The target is a phage protein from Menderavirus, possibly just one domain of it. Its site is largely helical and mixes acidic side chains with aromatic and aliphatic ones. The binder is a nanobody (VHH) of 113 residues.

Target sequence: MFKISQDSLDELQYKVAIAIDEPDLQESYGVTEDDLLSFEHKLDRDQREFMMNEKEFQFTYGELSNSLDQNYDNWKLSGCTDSKKFYQKLKRTINDLEKYGEEHGYEKGE

Starting nanobody: QVQLVESGGGLVQPGRSLRLSCAASGYTRSLYYMAWYRQAPGKQRELVASILGKRRIEYADSVKGRFTISRDNGKNTVYLQMNSLKPEDTAVYYCNVYYLRYWGQGTQVTVSS

In silico complex, binder last:
């Protein structure tokens, strides 16, 4: 079971919802619209614990890493202290994703 | 296709207020993340305020207490109420959705005596 904070789950749910309507983003992760619809349904049921297959893991890691980078920039470049708190939550989530990937033998993608 | 339209900019004296609006269209789902960024000449674009879902609102430290972000439920519209404007708030203000993938054309705010 992957355990996630509510703030990071909210972010992931947003990323999945956007990607369902973005064929170029789907192609970059090697996922179909149906893969993302299935993942969206899982996230809606599982509260803050769920299992991921490798495609779901790669999407989650890639999209939350992008969110991490943006919140770092908002904190450091824009002087937004509120973004520091979310950056720290995302960093913990990314660290936990890295452990989950290692435990399951998943590639991060790139 | 996604379209974002900013409005409400203008020239105002220091200490005055402006209200910016951004209407988003072309989405098949309700927008969850909406934000305002600004860019002054010769500077990098910086976050001003963001709203994620119903409860996560963030402000740049330089505008906290003076600016208020809000959204209209049922419309994909975000607002920025800008009070106590200062010359350093002079910039082009951009609406953003989807974490920098989609931007409006910007609306100029100039604060000058």
């Amino acid at each position: 079971m992957f355990k996630i904070s509510q703030d990071s789950l909210d972010e992931l749910q947003y990323k999945v919802a956007i990607a369902i309507d973005e064929p170029d983003l789907q192609e970059s992760y090697g996922v179909t619209e149906d893969d993302l619809l299935s993942f969206e349904h899982k996230l809606d049921r599982d509260q803050r614990e769920f299992m991921m297959n490798e495609k779901e893991f790669q999407f989650t890691y890639g999209e939350l890493s992008n969110s991490l980078d943006q919140n770092y920039d908002n904190w450091k470049l824009s002087g937004c202290t509120d973004s520091k708190k979310f950056y720290q939550k995302l960093k913990r989530t990314i660290n936990d994703l890295e452990k989950y990937g290692e435990e399951h033998g998943y590639e991060k993608g790139e | 296709q996604v379209q974002l339209v900013e409005s409400g900019g203008g020239l105002v004296q220091p200490g005055r207020s402006l209200r910016l609006s951004c209407a988003a269209s072309g989405y098949t789902r309700s927008l969850y993340y909406m934000a305002w960024y600004r860019q002054a000449p010769g500077k990098q674009r910086e976050l001003v305020a963001s709203i994620l879902g119903k409860r996560r609102i963030e402000y740049a430290d330089s505008v906290k207490g003076r600016f208020t972000i809000s959204r209209d439920n049922g419309k994909n519209t975000v607002y920025l109420q800008m009070n106590s404007l200062k010359p350093e708030d002079t910039a082009v203000y951009y609406c953003n959705v989807y974490y920098l993938r989609y931007w409006g054309q910007g609306t100029q705010v100039t604060v000058s005596s």

Residues are numbered sequentially along each chain, without an antibody numbering scheme. Every structure and outcome here comes from a structure prediction model, and no binding has been measured. Each step alters the nanobody and is compared with the reference, the best design so far, which is initially the starting sequence.

## Step 1: CDR1

What does p.Met34Val do?

Prediction: It is expected to hurt. The binder's Met34 makes no lasting contact with the target, yet with valine the model cannot place the nanobody reliably. Contacts do not explain this; methionine may support the fold beneath CDR1.

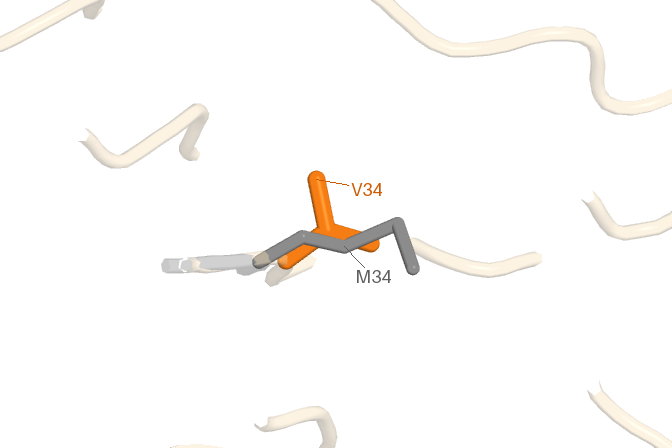
The p.Met34Val change, with the old side chain gray and the new one orange; target residues, blue in these close-ups, are too distant to appear. Throughout, dashed lines are the polar contacts of just the one model drawn; only those that persist from model to model count as bonds in the text.

## Step 2: CDR1

How does p.Arg29Tyr fare?

Prediction: Tyrosine is expected to hurt. The binder's Arg29 rests against target Ala17 and forms a salt bridge with target Glu40. Tyrosine cannot supply that positive charge, which may be why the binding position becomes uncertain.

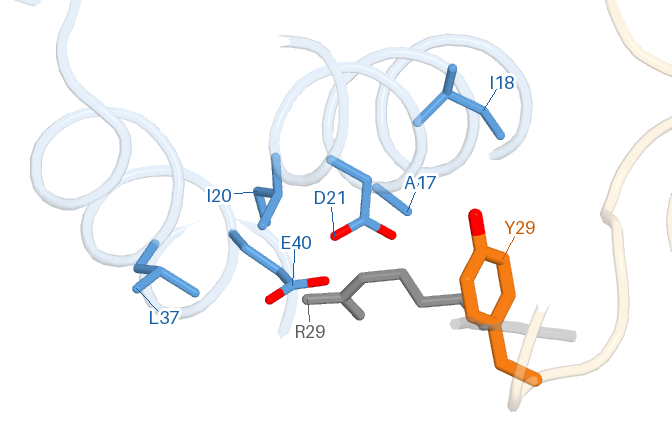
The p.Arg29Tyr variant laid onto the reference pose, near target Ala17, Asp21 and Glu40.

## Step 3: CDR1 and CDR3

What happens when p.Met34Val is joined by p.Leu100Pro?

Prediction: The pair is expected to hurt. In the reference, binder Leu100 lies against target Gln70; the variant has no dependable placement. Since Val34 is unfavorable alone, this says little about proline.

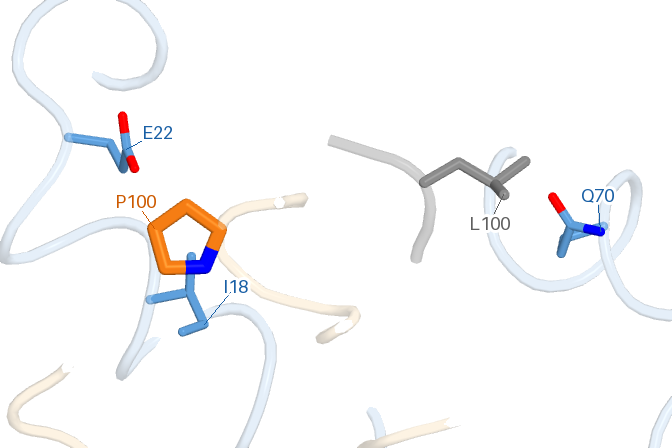
The p.Leu100Pro change laid onto the reference pose, with target Ile18, Glu22 and Gln70.

## Step 4: CDR1 and CDR2

What follows from p.Thr28Glu with p.Arg55Lys?

Prediction: Together they are expected to hurt, leaving the arrangement of the complex in doubt. Binder Thr28 hydrogen-bonds to target Asp21, while binder Arg55 only grazes target Asp10. Glutamate could be repelled by Asp21, but neither change is tested alone.

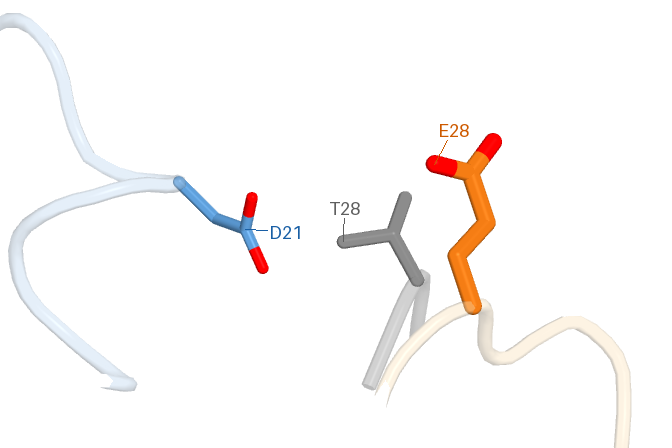
The p.Thr28Glu change beside target Asp21.

## Step 5: CDR1

Does p.Arg29Lys make a difference?

Prediction: It is expected to make little difference, so the reference stays. Lysine keeps the salt bridge to target Glu40 but loses arginine's contact with target Ala17. Charge appears to matter more here than the exact shape.

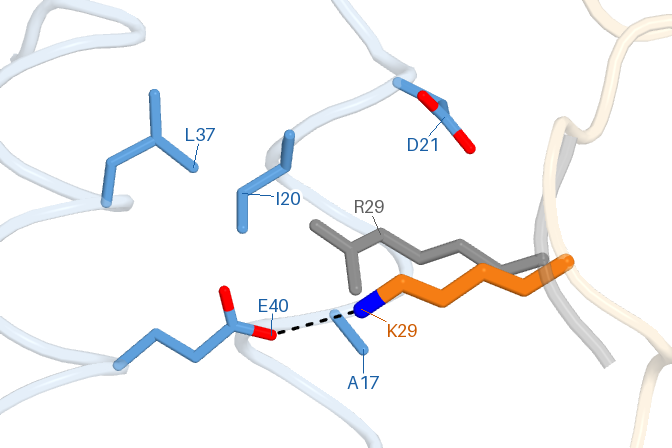
The p.Arg29Lys change among target Ala17, Ile20 and Glu40.

## Step 6: CDR3

How do p.Tyr99Phe and p.Leu100Gln work together?

Prediction: This combination is expected to hurt, and no clear binding mode emerges. Binder Tyr99 hydrogen-bonds to target Glu11 and leans on Glu11, Lys15 and Gln70. Phenylalanine lacks its hydroxyl, and glutamine replaces the hydrophobic Leu100 beside target Gln70. Either change could be responsible.

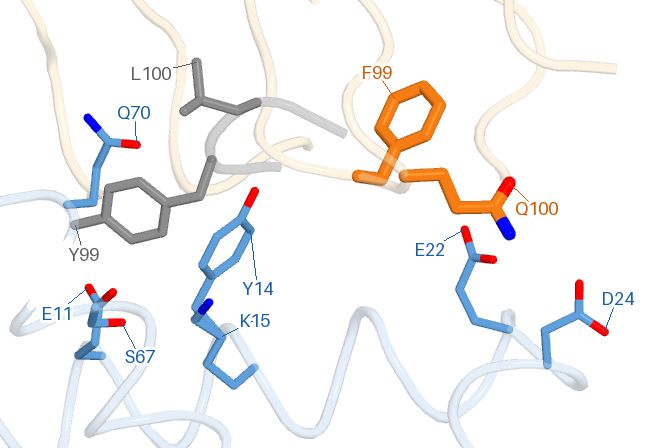
The p.Tyr99Phe and p.Leu100Gln changes laid onto the reference pose, near target Glu11, Lys15 and Gln70.

## Step 7: CDR2

What is the effect of p.Glu58Lys?

Prediction: Reversing this charge is expected to hurt. Binder Glu58 sits against target Asp82 and hydrogen-bonds to target Ser83. Lysine might seem suited to a nearby aspartate, but its side chain cannot accept a hydrogen bond, which may explain why the model finds no convincing complex.

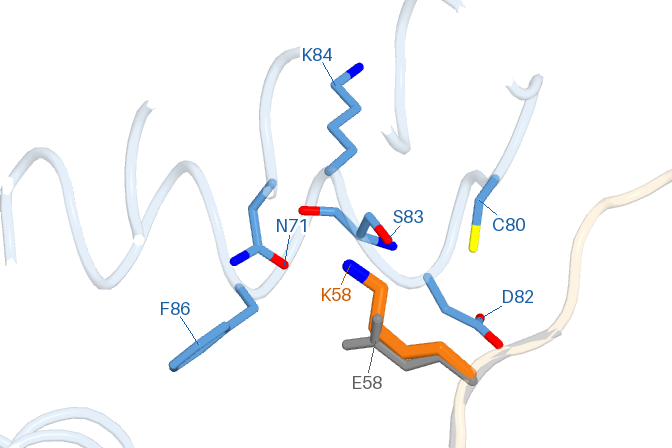
The p.Glu58Lys variant laid onto the reference pose, by target Cys80, Asp82 and Ser83.

## Step 8: CDR2 and CDR3

What about p.Arg56Glu with p.Tyr99Val?

Prediction: The two are expected to hurt, and the docking becomes unreliable. Binder Arg56 lies along target Phe86, and glutamate would bring a shorter, negative side chain to an acidic surface. Valine removes the ring and hydroxyl that Tyr99 presents to target Glu11. Their effects cannot be separated.

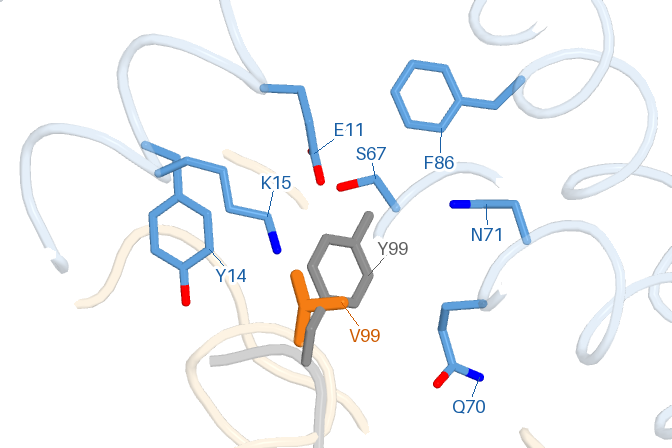
The p.Tyr99Val change laid onto the reference pose, with target Glu11, Lys15, Gln70 and Phe86.

## Step 9: CDR1

How does p.Arg29Glu compare?

Prediction: Glutamate is expected to hurt. It puts a negative charge where the binder's arginine pairs with target Glu40. Repulsion is a plausible reason that no trustworthy placement remains.

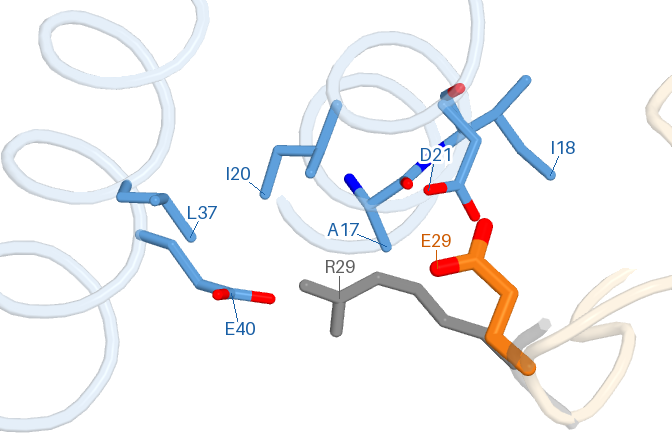
The p.Arg29Glu variant laid onto the reference pose, near target Asp21, Leu37 and Glu40.

## Step 10: CDR1 and CDR3

What comes of p.Ser30Ala with p.Tyr99Ser?

Prediction: The pair is expected to leave things about the same and is not kept. Binder Ala30 brushes target Tyr14 and Ala17, whereas Ser30 has no stable contact. Ser99 gives up tyrosine's contacts with target Glu11 and Lys15, but touches Tyr14, forms a backbone hydrogen bond with it and hydrogen-bonds to Gln70.

Elsewhere, binder Arg55 meets target Gln6 and binder Arg29 leaves target Ala17. Gains seem to offset losses, so Tyr99 is replaceable, at least alongside Ala30.

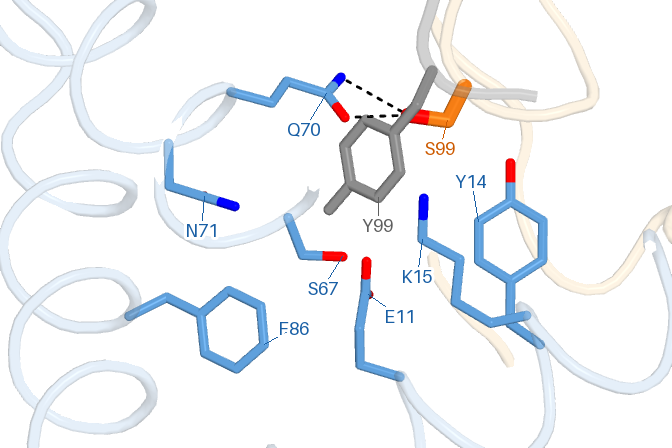
The p.Tyr99Ser change among target Glu11, Tyr14, Lys15 and Gln70.

## Step 11: CDR1

What does p.Arg29Phe bring?

Prediction: It is expected to hurt, with the nanobody's position left unresolved. Phenylalanine could in principle cover target Ala17, but cannot form the salt bridge with target Glu40. Of the replacements so far, only the positively charged one is tolerated.

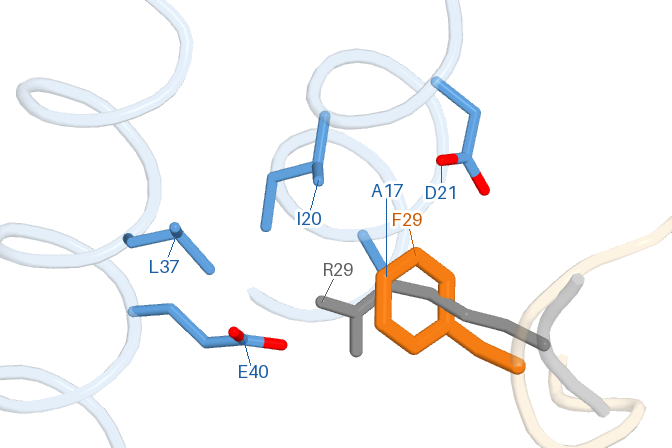
The p.Arg29Phe change near target Ala17, Ile20, Leu37 and Glu40.

## Step 12: CDR3

How does the design respond to p.Tyr98His?

Prediction: Histidine is expected to hurt. Binder Tyr98 rests on target Ile18 and Glu22, and without it the modelled complex is uncertain. A smaller, more polar ring may cover the isoleucine less well.

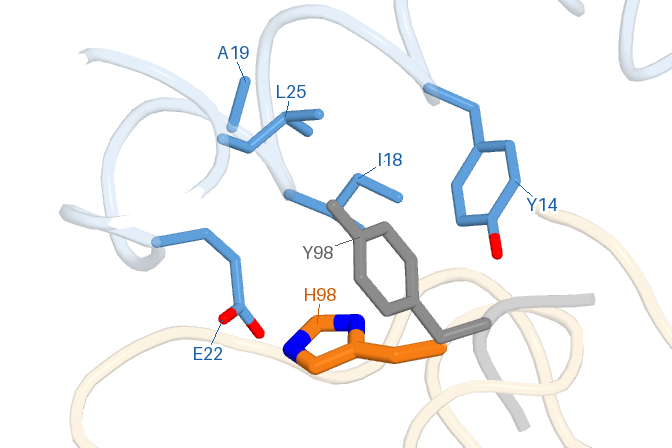
The p.Tyr98His change beside target Ile18, Glu22 and Leu25.

## Step 13: CDR1

What happens with p.Ser30Glu?

Prediction: This change is expected to help greatly, and the variant becomes the reference. Binder Ser30 has no persistent contact, and Glu30 only skims target Tyr14, too little to explain the gain.

Other contacts shift. Binder Tyr37 now presses against target Gln70, and binder Glu58 touches target Cys80 and hydrogen-bonds to the backbone of Asp82, while binder Arg56 leaves target Phe86. Glutamate may act indirectly, perhaps through the shape of CDR1.

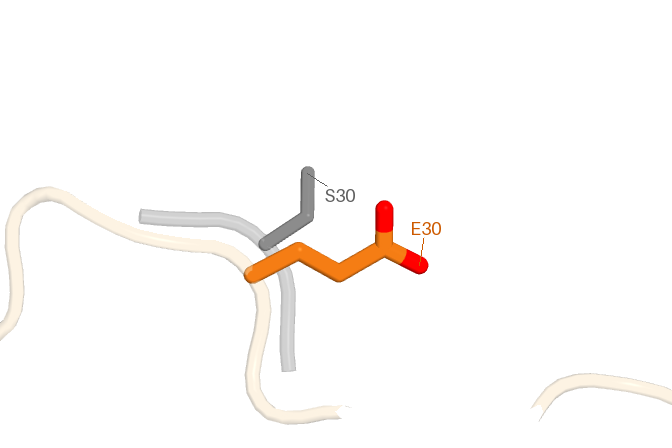
The p.Ser30Glu change, with no target residue near enough to be drawn.

## Step 14: CDR1

With Glu30 in place, what does p.Met34Val do?

Prediction: Here it is expected to hurt badly. Binder Met34 still makes no steady target contact, and valine again leaves the placement doubtful. The repeat is consistent with a structural role inside the nanobody.

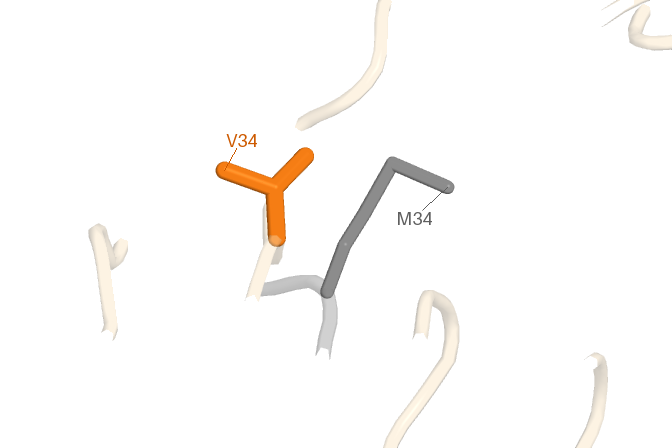
The p.Met34Val change, with no target residue within drawing range.

## Step 15: CDR3

How do p.Tyr98Glu and p.Tyr102Asn fare?

Prediction: They are expected to hurt severely, and no credible complex results. In this reference, binder Tyr102 lies against target Glu22, while Tyr98 has no consistent contact. Losing the rings, or adding an acid near Glu22, could each contribute.

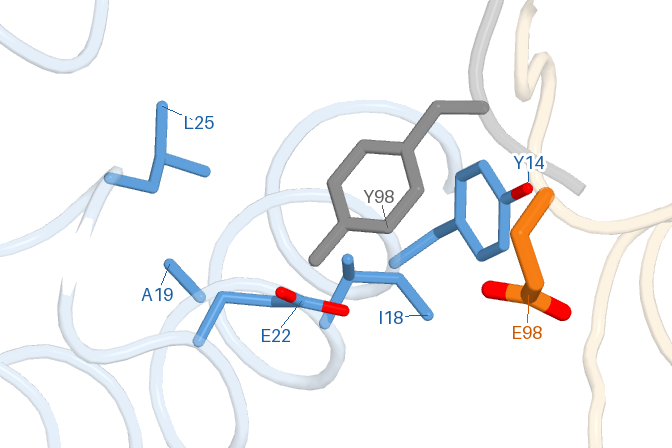
The p.Tyr98Glu change near target Ile18, Glu22 and Leu25.

## Step 16: CDR2 and CDR3

What is the result of p.Tyr59Pro with p.Val97Gln?

Prediction: The combination is expected to hurt a great deal, unsettling the docking. Binder Tyr59 only just reaches target Cys80, and binder Val97 makes a backbone hydrogen bond with target Tyr14. Proline could distort its strand, or glutamine could disturb the base of CDR3; neither is isolated.

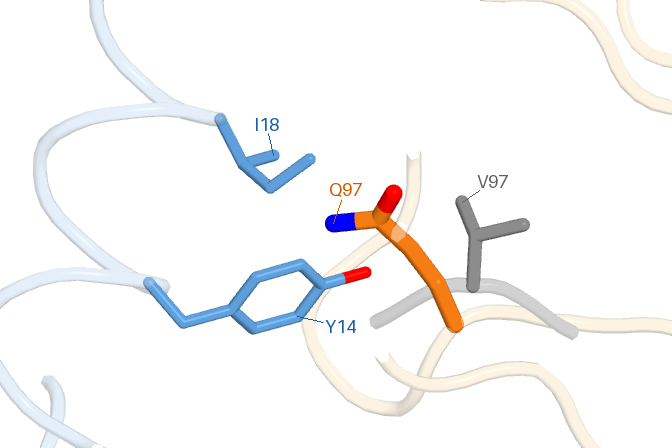
The p.Val97Gln change laid onto the reference pose, beside target Tyr14 and Ile18.

## Step 17: CDR2 and CDR3

What do p.Gly53Gln and p.Leu100Pro do together?

Prediction: The pair is expected to help, and both changes enter the reference. Binder Gln53 lightly touches target Asp10, where glycine has no regular contact. Pro100 gives up leucine's contact with target Gln70.

The nanobody shifts: its Tyr33 gains a hydrogen bond to target Gln70, its Tyr98 contacts and hydrogen-bonds to target Glu63, and its Tyr37 no longer presses against Gln70. The gain may come from this repositioning, but neither change can take the credit alone. The setback in step 3 may therefore reflect Val34.

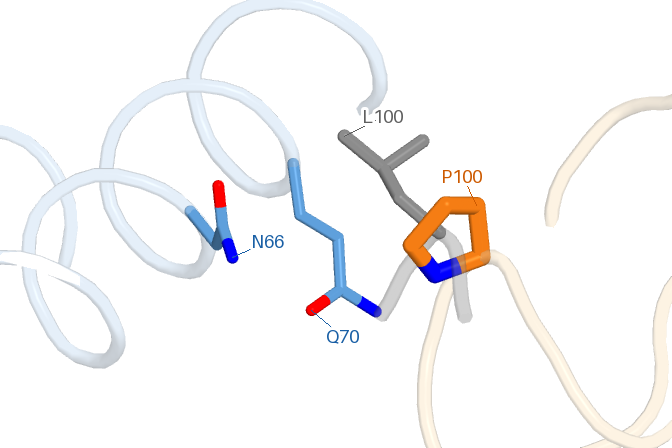
The p.Leu100Pro change near target Asn66 and Gln70.

## Step 18: CDR1

What is the consequence of p.Tyr33Gly?

Prediction: Glycine is expected to hurt substantially. Binder Tyr33 lies against target Tyr14 and hydrogen-bonds to target Gln70, linking two parts of the site. Removing the side chain and loosening the backbone probably explains why the model no longer settles on a placement.

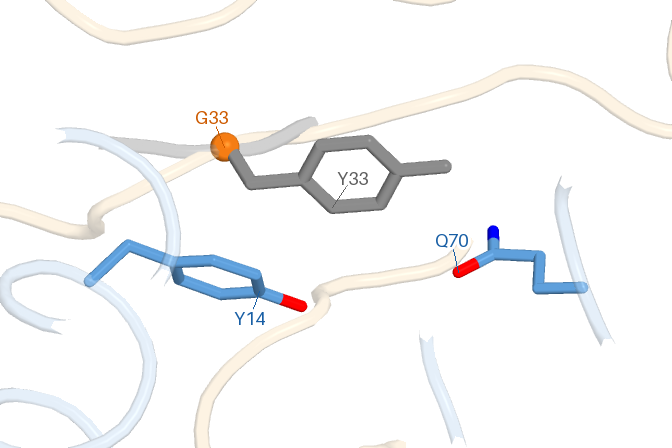
The p.Tyr33Gly variant laid onto the reference pose, with target Tyr14 and Gln70.

## Step 19: CDR1 and CDR3

How do p.Thr28Tyr and p.Tyr99Lys compare with the reference?

Prediction: Together they are expected to hurt sharply, leaving the binding mode unclear. Binder Thr28 nestles against target Asp21, with backbone and side-chain hydrogen bonds, and binder Tyr99 rests on target Gln70. A bulky ring may not fit at position 28, though lysine could also be responsible.

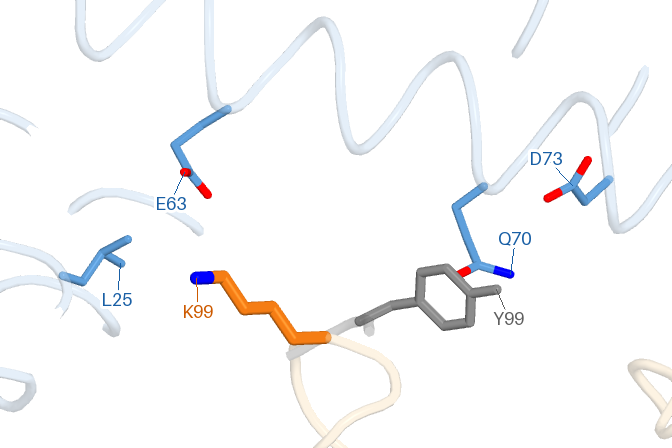
The p.Tyr99Lys change with target Glu63, Gln70 and Asp73.

## The overall best and the target's preferences

The best design comes from step 17 and carries p.Ser30Glu, p.Gly53Gln and p.Leu100Pro. It is predicted to be far better than the start, although confidence in its interface is only moderate.

Final nanobody: QVQLVESGGGLVQPGRSLRLSCAASGYTRELYYMAWYRQAPGKQRELVASILQKRRIEYADSVKGRFTISRDNGKNTVYLQMNSLKPEDTAVYYCNVYYPRYWGQGTQVTVSS

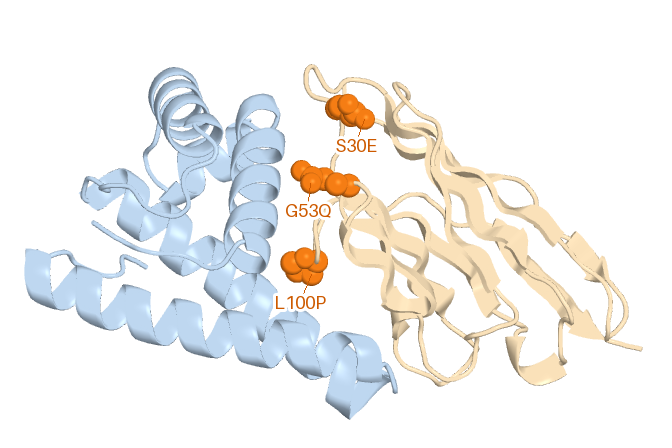
The final complex, with the target pale blue, the binder pale orange and side chains that differ from the start as orange spheres.

The predictions favor a positive side chain at binder position 29 facing target Glu40, and Tyr33 spanning target Tyr14 and Gln70. They favor Glu58 as a hydrogen-bond partner for target Ser83, and Tyr98 against target Ile18 and Glu63. A small hydroxyl-bearing residue at 28 seems to suit target Asp21, though it is only ever changed in pairs.

In the final model, binder Tyr27, Tyr32 and Tyr102 add aromatic contacts along the target's Gln13 to Glu22 stretch. Binder Arg55, Arg56 and Lys64 form salt bridges with target Asp10, Glu11 and Asp82, respectively.

The predictions also favor Met34, Glu30 and the pairing of Gln53 with Pro100, all with little or no direct contact. They argue against aromatic or acidic residues at 29, glycine at 33, valine at 34, lysine at 58 and histidine at 98. Although this site is acidic, the computed preference for charge depends on each position's local partners.